The target is a bacterial four helix bundle protein: MPKENILLDKSLQFAGRIVKLYKYLITTHKENIISKQIIRSGTSIGANINEGNYGSSRADFIAKMQIAQKETAETEYWIRLLHLSKYINEKEYEGLLKDCLDIKNLLTASLKTAKNINKLQ

The starting nanobody (VHH), numbered sequentially along its chain: EVQLVESGGGLVQPGGSLRLSCAASDYLSNFLFMGWYRQAPGKGREFVAAIDGRGGTDYADSVKGRFTISRDNSKNTVYLQMNSLRAEDTAVYYCAAFLPSNGFVAYWGQGTQVTVSS

Folding the sequences together gives this model.
């Protein structure tokens, strides 16, 4: 089925994981500053991807994917900062980072194709 | 599963015209954009034209001014109007539809033969 969208699915799953991380940070560590940043950026990834899939033009799709790409980069930074600051352990860090980088790679691939339709073989 | 069915190919003399059709088994609005590609004997598949959901179009330099891509959402069909045909346009023409699924997924039709010959 063409409705099976791995980028959309992975970003929604990641957003759910970020919500759980947010709850953990505010309840267990009383960390209320970095947690607010990562919840915004981490859930915005999937939100922008979802909006891009409802766009009716190639330009709109590219614009939304580029925003998602920027949000993914910001989220990666917060994951690394949370790990450096010892708010998350190595297992949590590796899992979060892997999921984030998978989305980054899929966004890069989708943008490359959408920008270069005249080079598809 | 999405199916794309091309039609309208055939034999035509140089300078002639053909109109290709691509009927989709799903609403055109479910695709990010649709396009036409062609493959001549012994060559790779090459881009011809594309159209997005707001009617934005893109063309290969070799067909610009001669070919026109269009869409009819009510018929779930994309068209390629080919005018001023040349021998070099001889190829199998494939319809393609693009969706950002599984990284990026293209659906391809079976192809329709266009032959430009005296």
């Amino acid at each position: 089925m063409p409705k099976e969208n791995i980028l959309l699915d992975k970003s929604l799953q990641f957003a759910g994981r970020i919500v759980k991380l947010y709850k953990y940070l505010i309840t267990t560590h009383k960390e209320n500053i970095i947690s607010k940043q990562i919840i915004r950026s981490g859930t915005s990834i999937g939100a922008n991807i979802n909006e891009g899939n409802y766009g009716s033009s190639r330009a709109d799709f590219i614009a939304k994917m580029q925003i998602a790409q920027k949000e993914t980069a910001e989220t990666e930074y917060w994951i690394r900062l949370l790990h450096l600051s010892k708010y998350i352990n190595e297992k949590e860090y590796e899992g979060l980072l892997k999921d984030c980088l998978d989305i980054k790679n899929l966004l890069t691939a989708s943008l490359k194709t959408a920008k270069n339709i005249n080079k598809l073989q | 599963e999405v199916q794309l069915v091309e039609s309208g190919g055939g034999l035509v003399q140089p300078g002639g015209s053909l109109r290709l059709s691509c009927a989709a088994s799903d609403y055109l609005s479910n695709f990010l954009f649709m396009g036409w590609y062609r493959q001549a004997p012994g060559k790779g598949r090459e881009f011809v034209a594309a159209i997005d959901g707001r009617g934005g179009t893109d063309y290969a330099d070799s067909v610009k001014g001669r070919f026109t891509i269009s869409r009819d959402n009510s018929k779930n069909t994309v068209y390629l109007q080919m005018n001023s045909l040349r021998a070099e346009d001889t190829a199998v023409y494939y319809c393609a539809a693009f969706l950002p699924s599984n990284g990026f997924v293209a659906y391809w039709g079976q192809g329709t033969q266009v032959t430009v010959s005296s």

All structures and binding effects described here are computed predictions, and none has been measured.

The mutant combining Leu32Tyr in CDR1 with Phe98His in CDR3 ranks lower than the starting design, which serves as the template. Both replacements put a polar aromatic group where a hydrophobic side chain was. Neither nanobody has a reliable pose on the target, so contacts cannot explain the difference.

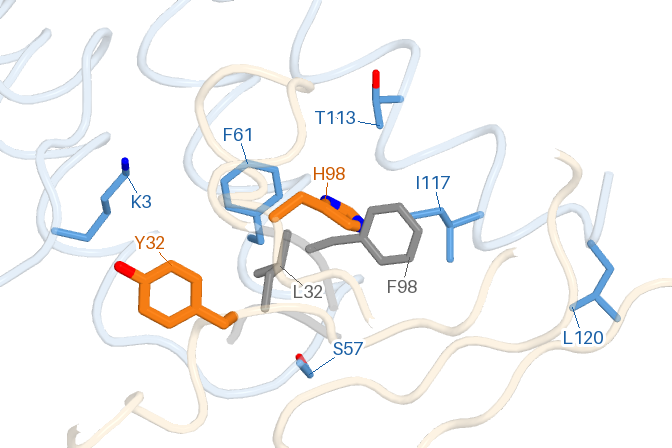
Leu32Tyr and Phe98His near target Phe61, Thr113, Ile117 and Leu120, with old side chains in gray, new ones in orange and target residues in blue. Throughout, dashed lines are the polar contacts of just the one model drawn; a bond that most other predictions lack is treated as absent in the text.

With Phe33Met in CDR1 and Arg54Met in CDR2, predicted affinity stays about level. Flexible methionines take the place of a ring and a positive charge, but the binding mode remains uncertain, and the template is kept.

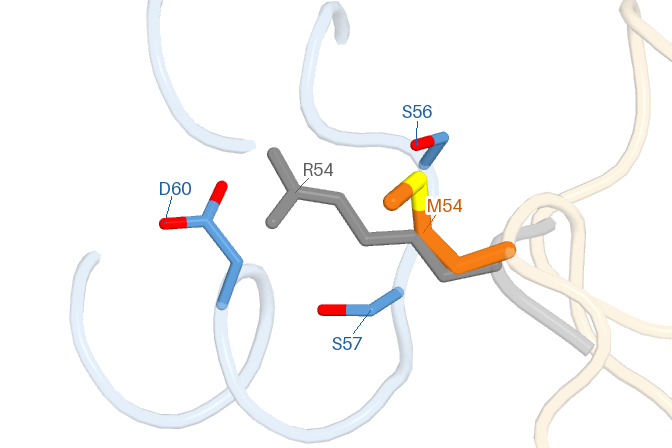
Arg54Met beside target Ser56, Ser57 and Asp60.

Leu32Pro, together with Pro100Ser and Tyr107Leu in CDR3, sends computed binding down. Adding a proline to one loop and removing one from another could alter the shapes of both, though there is no dependable pose in which to check this.

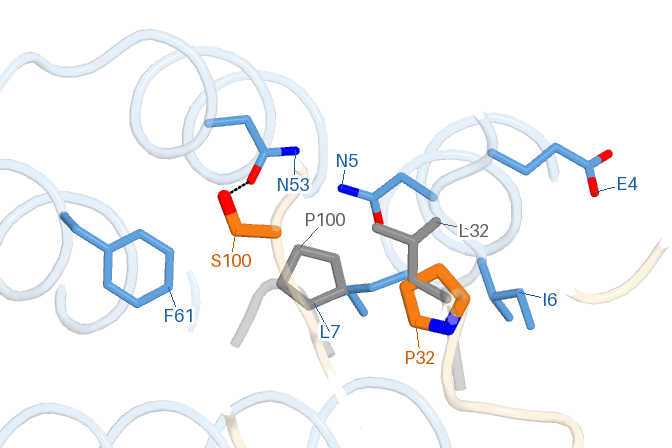
Leu32Pro and Pro100Ser with target Glu4 to Leu7, Asn53 and Phe61, the old binder laid onto the new pose.

Asp52Arg in CDR2 and Ser101Arg in CDR3 give a mutant that ranks lower. The pair makes the loops bulkier and more positive. Again the nanobody finds no well-defined position, leaving the cause open.

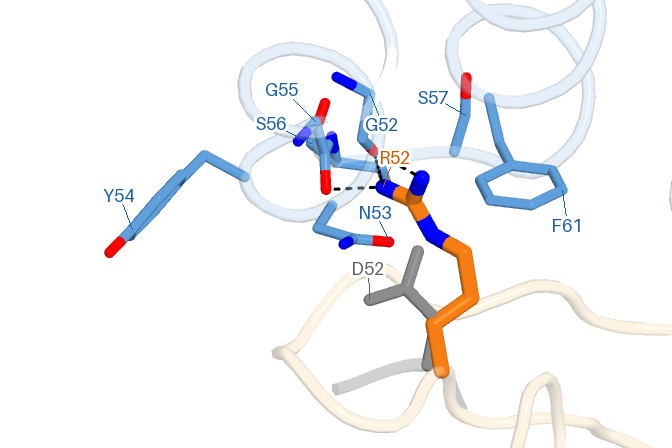
Asp52Arg with target Gly52 to Ser57 and Phe61, the old binder laid onto the new pose.

When Arg54Gly is paired with Gly103Pro in CDR3, predicted affinity rises, and a credible pose appears. The binder's Gly54 makes a backbone-to-backbone hydrogen bond with Ser56 in a target loop, while Pro103 rests against Ala109 and Ser110 on a target helix. Glycine may let CDR2 approach closely, and proline may stiffen CDR3 while adding nonpolar surface, but their contributions cannot be separated. This mutant becomes the template.

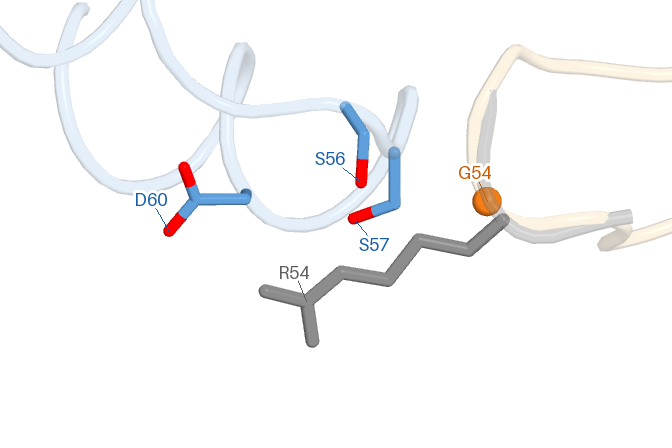
Arg54Gly beside target Ser56, Ser57 and Asp60.

The combination of Leu32Trp, Gly53Asn in CDR2 and Pro100Met ranks far lower. In the template, Leu32 touches target Phe61 and Ala114, Pro100 also lies against Phe61, and the binder's Gly53 pairs its backbone with that of target Ser56. The mutant has no settled pose. Crowding around Phe61 or the loss of glycine's backbone freedom could be responsible.

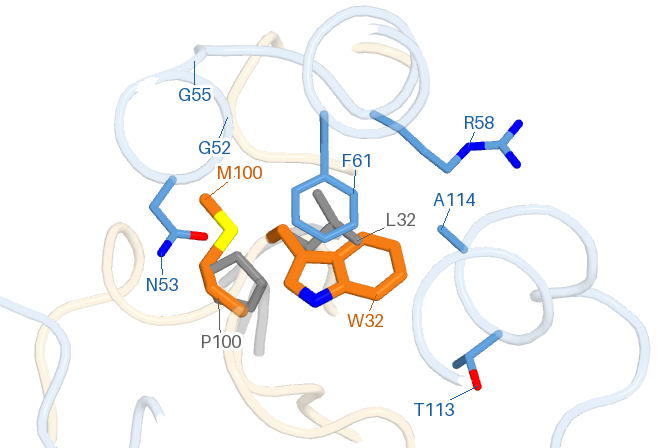
Leu32Trp and Pro100Met among target Gly52, Asn53, Gly55, Arg58, Phe61, Thr113 and Ala114.

Leu32Tyr and Phe98His, now made on the template carrying Gly54 and Pro103, bring predicted affinity down sharply. The replacements disturb two hydrophobic contacts, Leu32 with target Phe61 and Ala114, and Phe98 with target Leu120, and the pose becomes unreliable. Tyrosine may be too large for its site, or histidine too polar for a leucine neighbor.

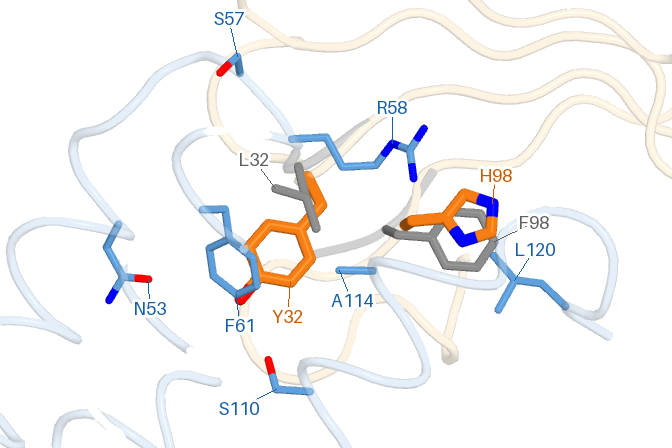
Leu32Tyr and Phe98His near target Arg58, Phe61, Ala114 and Leu120, the mutant laid onto the earlier design's pose.

Computed binding goes down with the single CDR3 replacement Phe104Met. The phenylalanine lies on target Leu106 and Ala109, whereas the methionine mutant cannot be placed with confidence. In this template, a rigid ring seems to support the pose better than a flexible chain does.

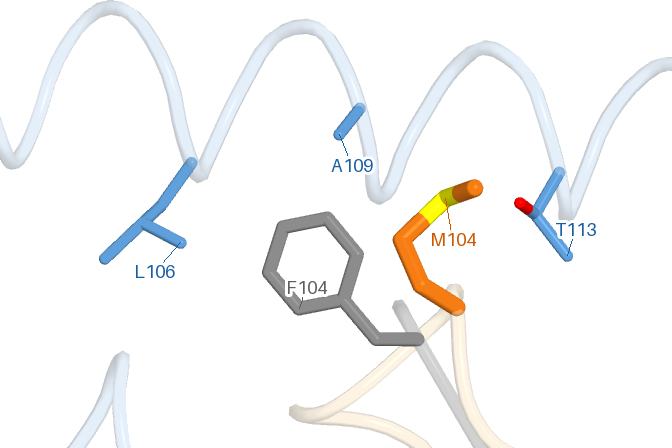
Phe104Met beside target Leu106, Ala109 and Thr113.

A mutant carrying Phe33Ser, Asp52Trp and, in CDR3, Leu99Arg ranks much lower. The template's Phe33 meets target Arg58, Ile117 and Leu120. Its Asp52 sits against target Ser57 and Arg58, hydrogen bonding to the latter's backbone, and Leu99 touches target Glu4. Serine cannot cover the same hydrophobic surface, and tryptophan cannot accept that bond, so either might explain why the pose is lost.

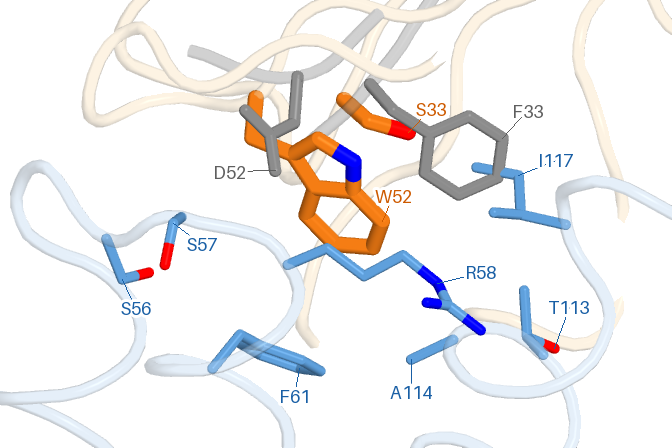
Asp52Trp and Phe33Ser with target Ser56 to Arg58, Phe61, Thr113, Ala114 and Ile117.

Predicted affinity falls steeply for Phe33Leu with Pro100Asp, and no clear binding mode survives. Leucine keeps position 33 hydrophobic but offers less surface to target Arg58, Ile117 and Leu120. Aspartate introduces a charge where proline contacted the ring of target Phe61, which is plausibly costly as well.

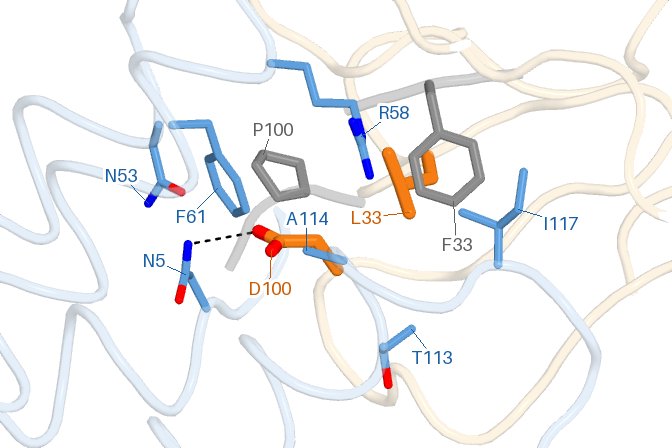
Phe33Leu and Pro100Asp with target Asn5, Asn53, Arg58, Phe61, Thr113, Ala114 and Ile117.

With three CDR3 replacements, Phe98Leu, Pro100Tyr and Phe104Met, computed binding goes up, and the mutant becomes the template. Where Pro100 reached only target Phe61, Tyr100 also covers Asn53, Gly55 and Ser56 and hydrogen bonds to the Ser56 backbone. Position 98 trades target Leu120 for Thr113, and Met104 adds target Ser110 to Leu106 and Ala109.

The pose shifts as well. Binder Leu32, Pro103 and Trp108 gain contacts with target Arg58, Phe61 and Leu120, respectively. Binder Gly53 and Ser101 lose their hydrogen bonds to target Ser56 and Asn53, and binder Asp58 leaves target Ile117. Since Phe104Met alone ranked lower, it is either offset by its partners or better suited to the new pose. The broad reach of Tyr100 is a plausible source of the gain, though it is not tested alone.

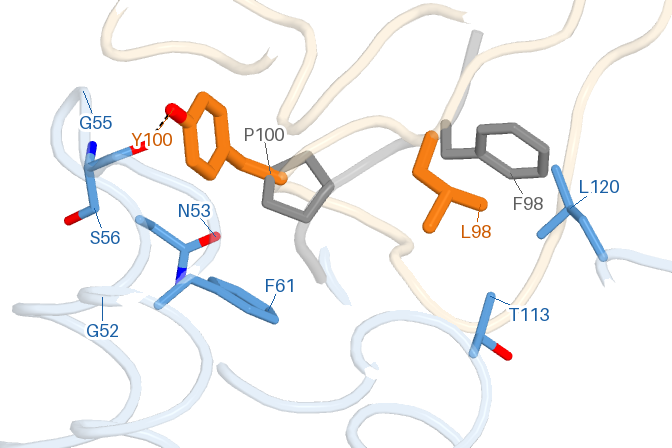
Pro100Tyr and Phe98Leu with target Gly52, Asn53, Gly55, Ser56, Phe61, Thr113 and Leu120.

Tyr100Phe plus Ser101Arg ranks about the same, so the template stands. Phe100 covers the same four target residues but loses the hydrogen bond to Ser56. Arg101 keeps serine's contact with target Asn5 and adds a backbone hydrogen bond to it, while binder Gly53 regains its bond with target Ser56. The ring at position 100 appears to matter more than its hydroxyl, although the new bonds may mask a loss.

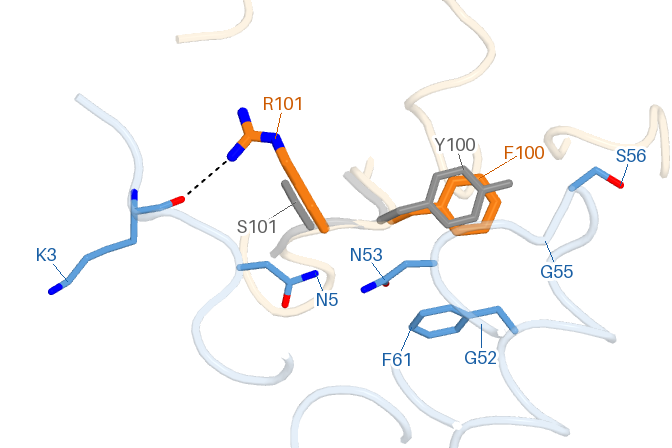
Tyr100Phe and Ser101Arg with target Lys3, Asn5, Gly52, Asn53, Gly55, Ser56 and Phe61.

For Leu32Phe with Ser101Asp, computed binding goes far down and the pose is no longer trustworthy. Leu32 fits against target Arg58 and Phe61, and Ser101 against target Asn5. As with tyrosine and tryptophan, a ring at position 32 may be too bulky, but the new negative charge at 101 could also contribute.

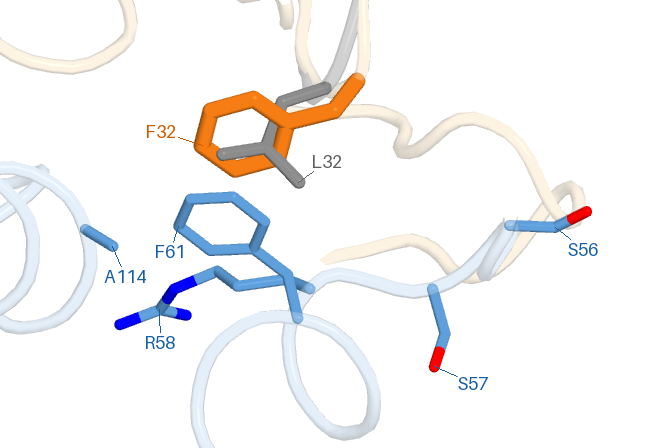
Leu32Phe with target Ser56 to Arg58, Phe61 and Ala114.

Leu32Ile on its own raises predicted affinity and is carried into the template. Isoleucine touches the same target residues, Arg58 and Phe61, so the visible gains lie elsewhere. Binder Phe33 picks up target Arg58, binder Gly53 recovers its backbone bond with target Ser56, and binder Asp58 returns to target Ile117. Branching closer to the backbone, with no added volume, may help the neighboring residues seat themselves.

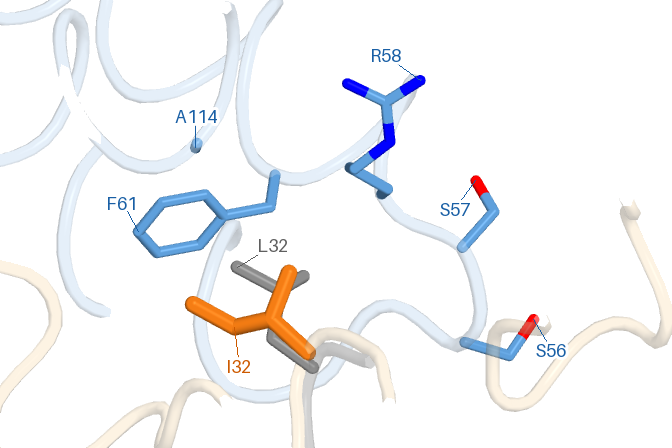
Leu32Ile with target Ser56 to Arg58, Phe61 and Ala114.

The Tyr100Met mutant ranks lower. In the current template, Tyr100 lies against target Gly52, Asn53 and Phe61 and hydrogen bonds to the backbone of Gly55. Methionine keeps only the Asn53 contact, and the backbone hydrogen bond from binder Met104 to target Thr113 also disappears. Taken with the phenylalanine mutant, this suggests that the site prefers a broad, flat ring.

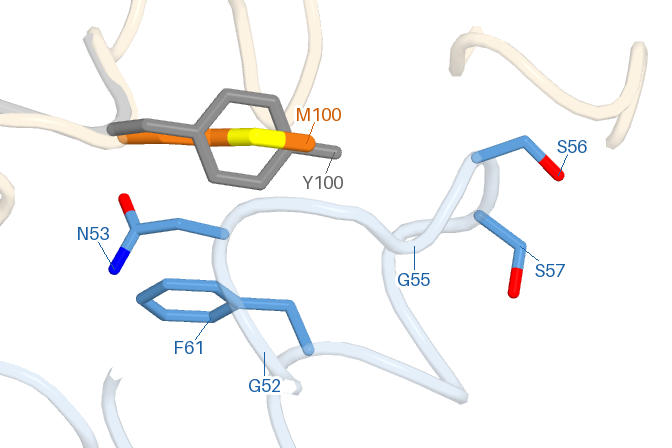
Tyr100Met with target Gly52, Asn53, Gly55 to Ser57 and Phe61.

Combining Phe33Asn, Asp52Met and Gly54Asp makes predicted affinity fall a long way, leaving no convincing pose. The mutant gives up the ring that meets target Arg58, Ile117 and Leu120, the carboxylate that bonds to the Arg58 backbone, and a glycine paired with target Ser56. Any of these losses could be enough.

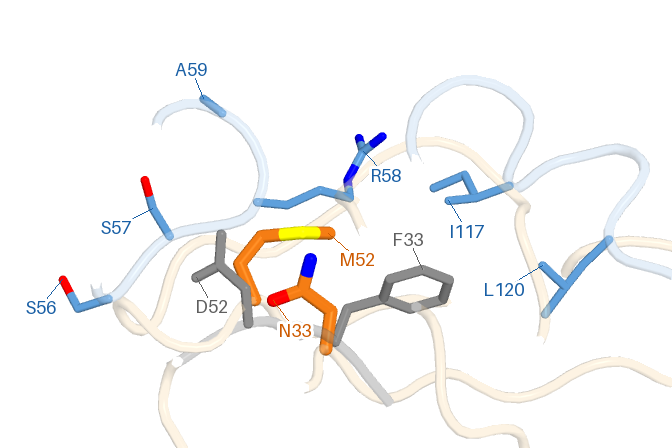
Asp52Met and Phe33Asn with target Ser56 to Ala59, Ile117 and Leu120, the mutant laid onto the earlier design's pose.

Asp52Tyr alone ranks far lower, and the nanobody loses its defined position. The aspartate nestles against target Ser57 and hydrogen bonds to the backbone of Arg58, at the start of a helix. Exposed backbone NH groups at such sites suit a short, negatively charged acceptor, and tyrosine probably can neither fit nor reproduce the bond.

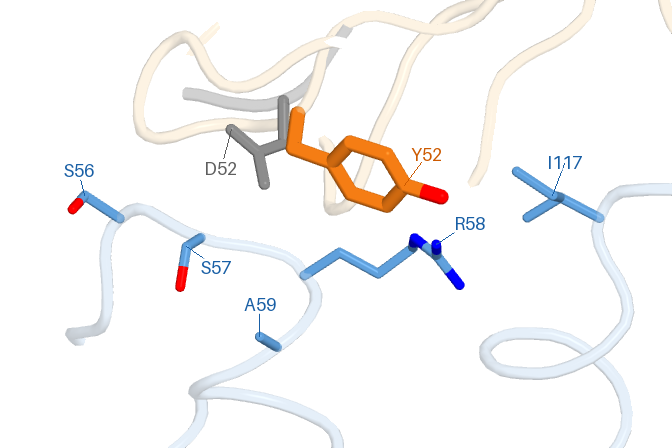
Asp52Tyr with target Ser56 to Ala59 and Ile117, the mutant laid onto the earlier design's pose.

Computed binding drops heavily with Asp52Arg and Asp58Ser, both in CDR2, and the pose is again uncertain. Besides removing the acceptor at position 52, the pair takes away binder Asp58, which forms a salt bridge with target Arg58 and touches Ile117. Replacing two negative charges with one positive charge likely suits the target arginine poorly.

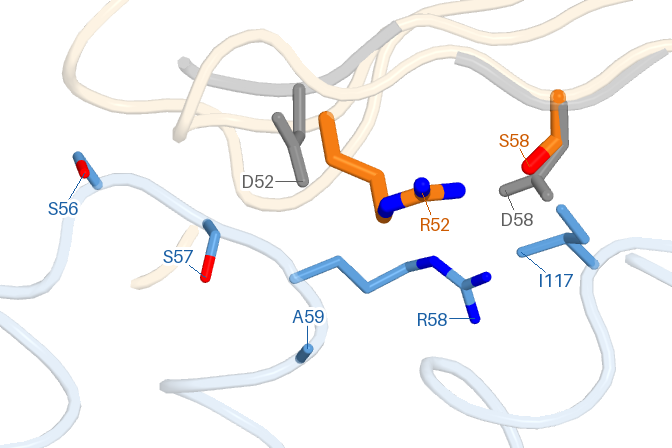
Asp52Arg and Asp58Ser with target Ser56 to Ala59 and Ile117, the mutant laid onto the earlier design's pose.

The mutant with Phe33Tyr, Ser101Tyr and Pro103Trp ranks much lower and has no reliable pose. It adds a hydroxyl to the ring facing target Arg58, Ile117 and Leu120, enlarges the residue beside target Asn5, and puts tryptophan where compact Pro103 meets target Phe61 and Ser110. Crowding or a change in CDR3 shape is a reasonable guess.

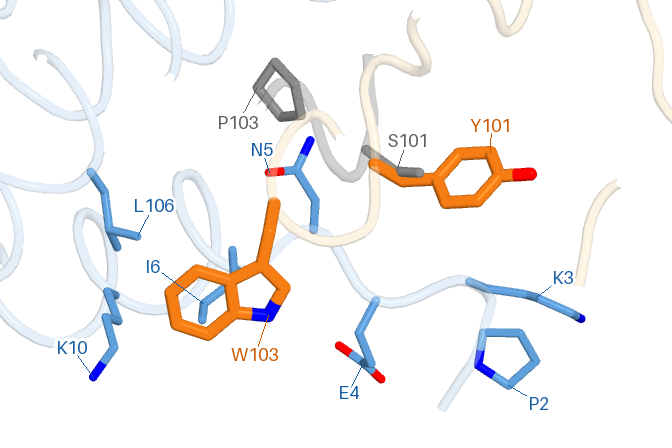
Pro103Trp and Ser101Tyr with target Pro2 to Ile6, Lys10 and Leu106, the mutant laid onto the earlier design's pose.

The best design overall is the template carrying Leu32Ile, Arg54Gly, Phe98Leu, Pro100Tyr, Gly103Pro and Phe104Met. It ranks far higher than the start and has a confidently predicted interface.

Its sequence: EVQLVESGGGLVQPGGSLRLSCAASDYLSNFIFMGWYRQAPGKGREFVAAIDGGGGTDYADSVKGRFTISRDNSKNTVYLQMNSLRAEDTAVYYCAALLYSNPMVAYWGQGTQVTVSS

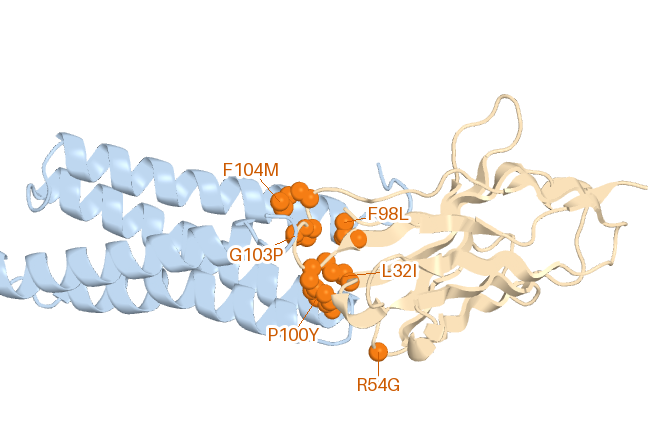
The whole final complex, with the target in pale blue, the binder in pale orange and side chains that differ from the start as orange spheres.

Against target Ser56 to Arg58, the predictions favor a compact, acidic CDR2. Binder Gly53 and Gly54 pair with the Ser56 backbone, Asp52 bonds to the Arg58 backbone, and Asp58 forms a salt bridge with the Arg58 side chain. Around target Phe61, they favor a branched aliphatic residue at binder position 32, with isoleucine ahead of leucine, an aromatic ring at 100 and proline at 103.

Along the target's C-terminal helix and tail, the preferred side chains are mostly hydrophobic. Binder Met104 covers Leu106, Ala109 and Ser110, though it is only seen to work alongside Leu98 and Tyr100, and Leu98 meets Thr113 and Ala114. Target Ile117 and Leu120 are enclosed by binder Phe33 together with Ala106 and the framework residues Tyr37, Phe47 and Trp108, the last four of which were never varied.

The clearest things to avoid, by these predictions, are a bulky substitute for Asp52 and methionine in place of the ring at 100. Aromatic residues at 32, the loss of either CDR2 glycine, and replacements of Phe33 or Pro103 in an established pose also look unfavorable, although that evidence comes only from mutants with several replacements.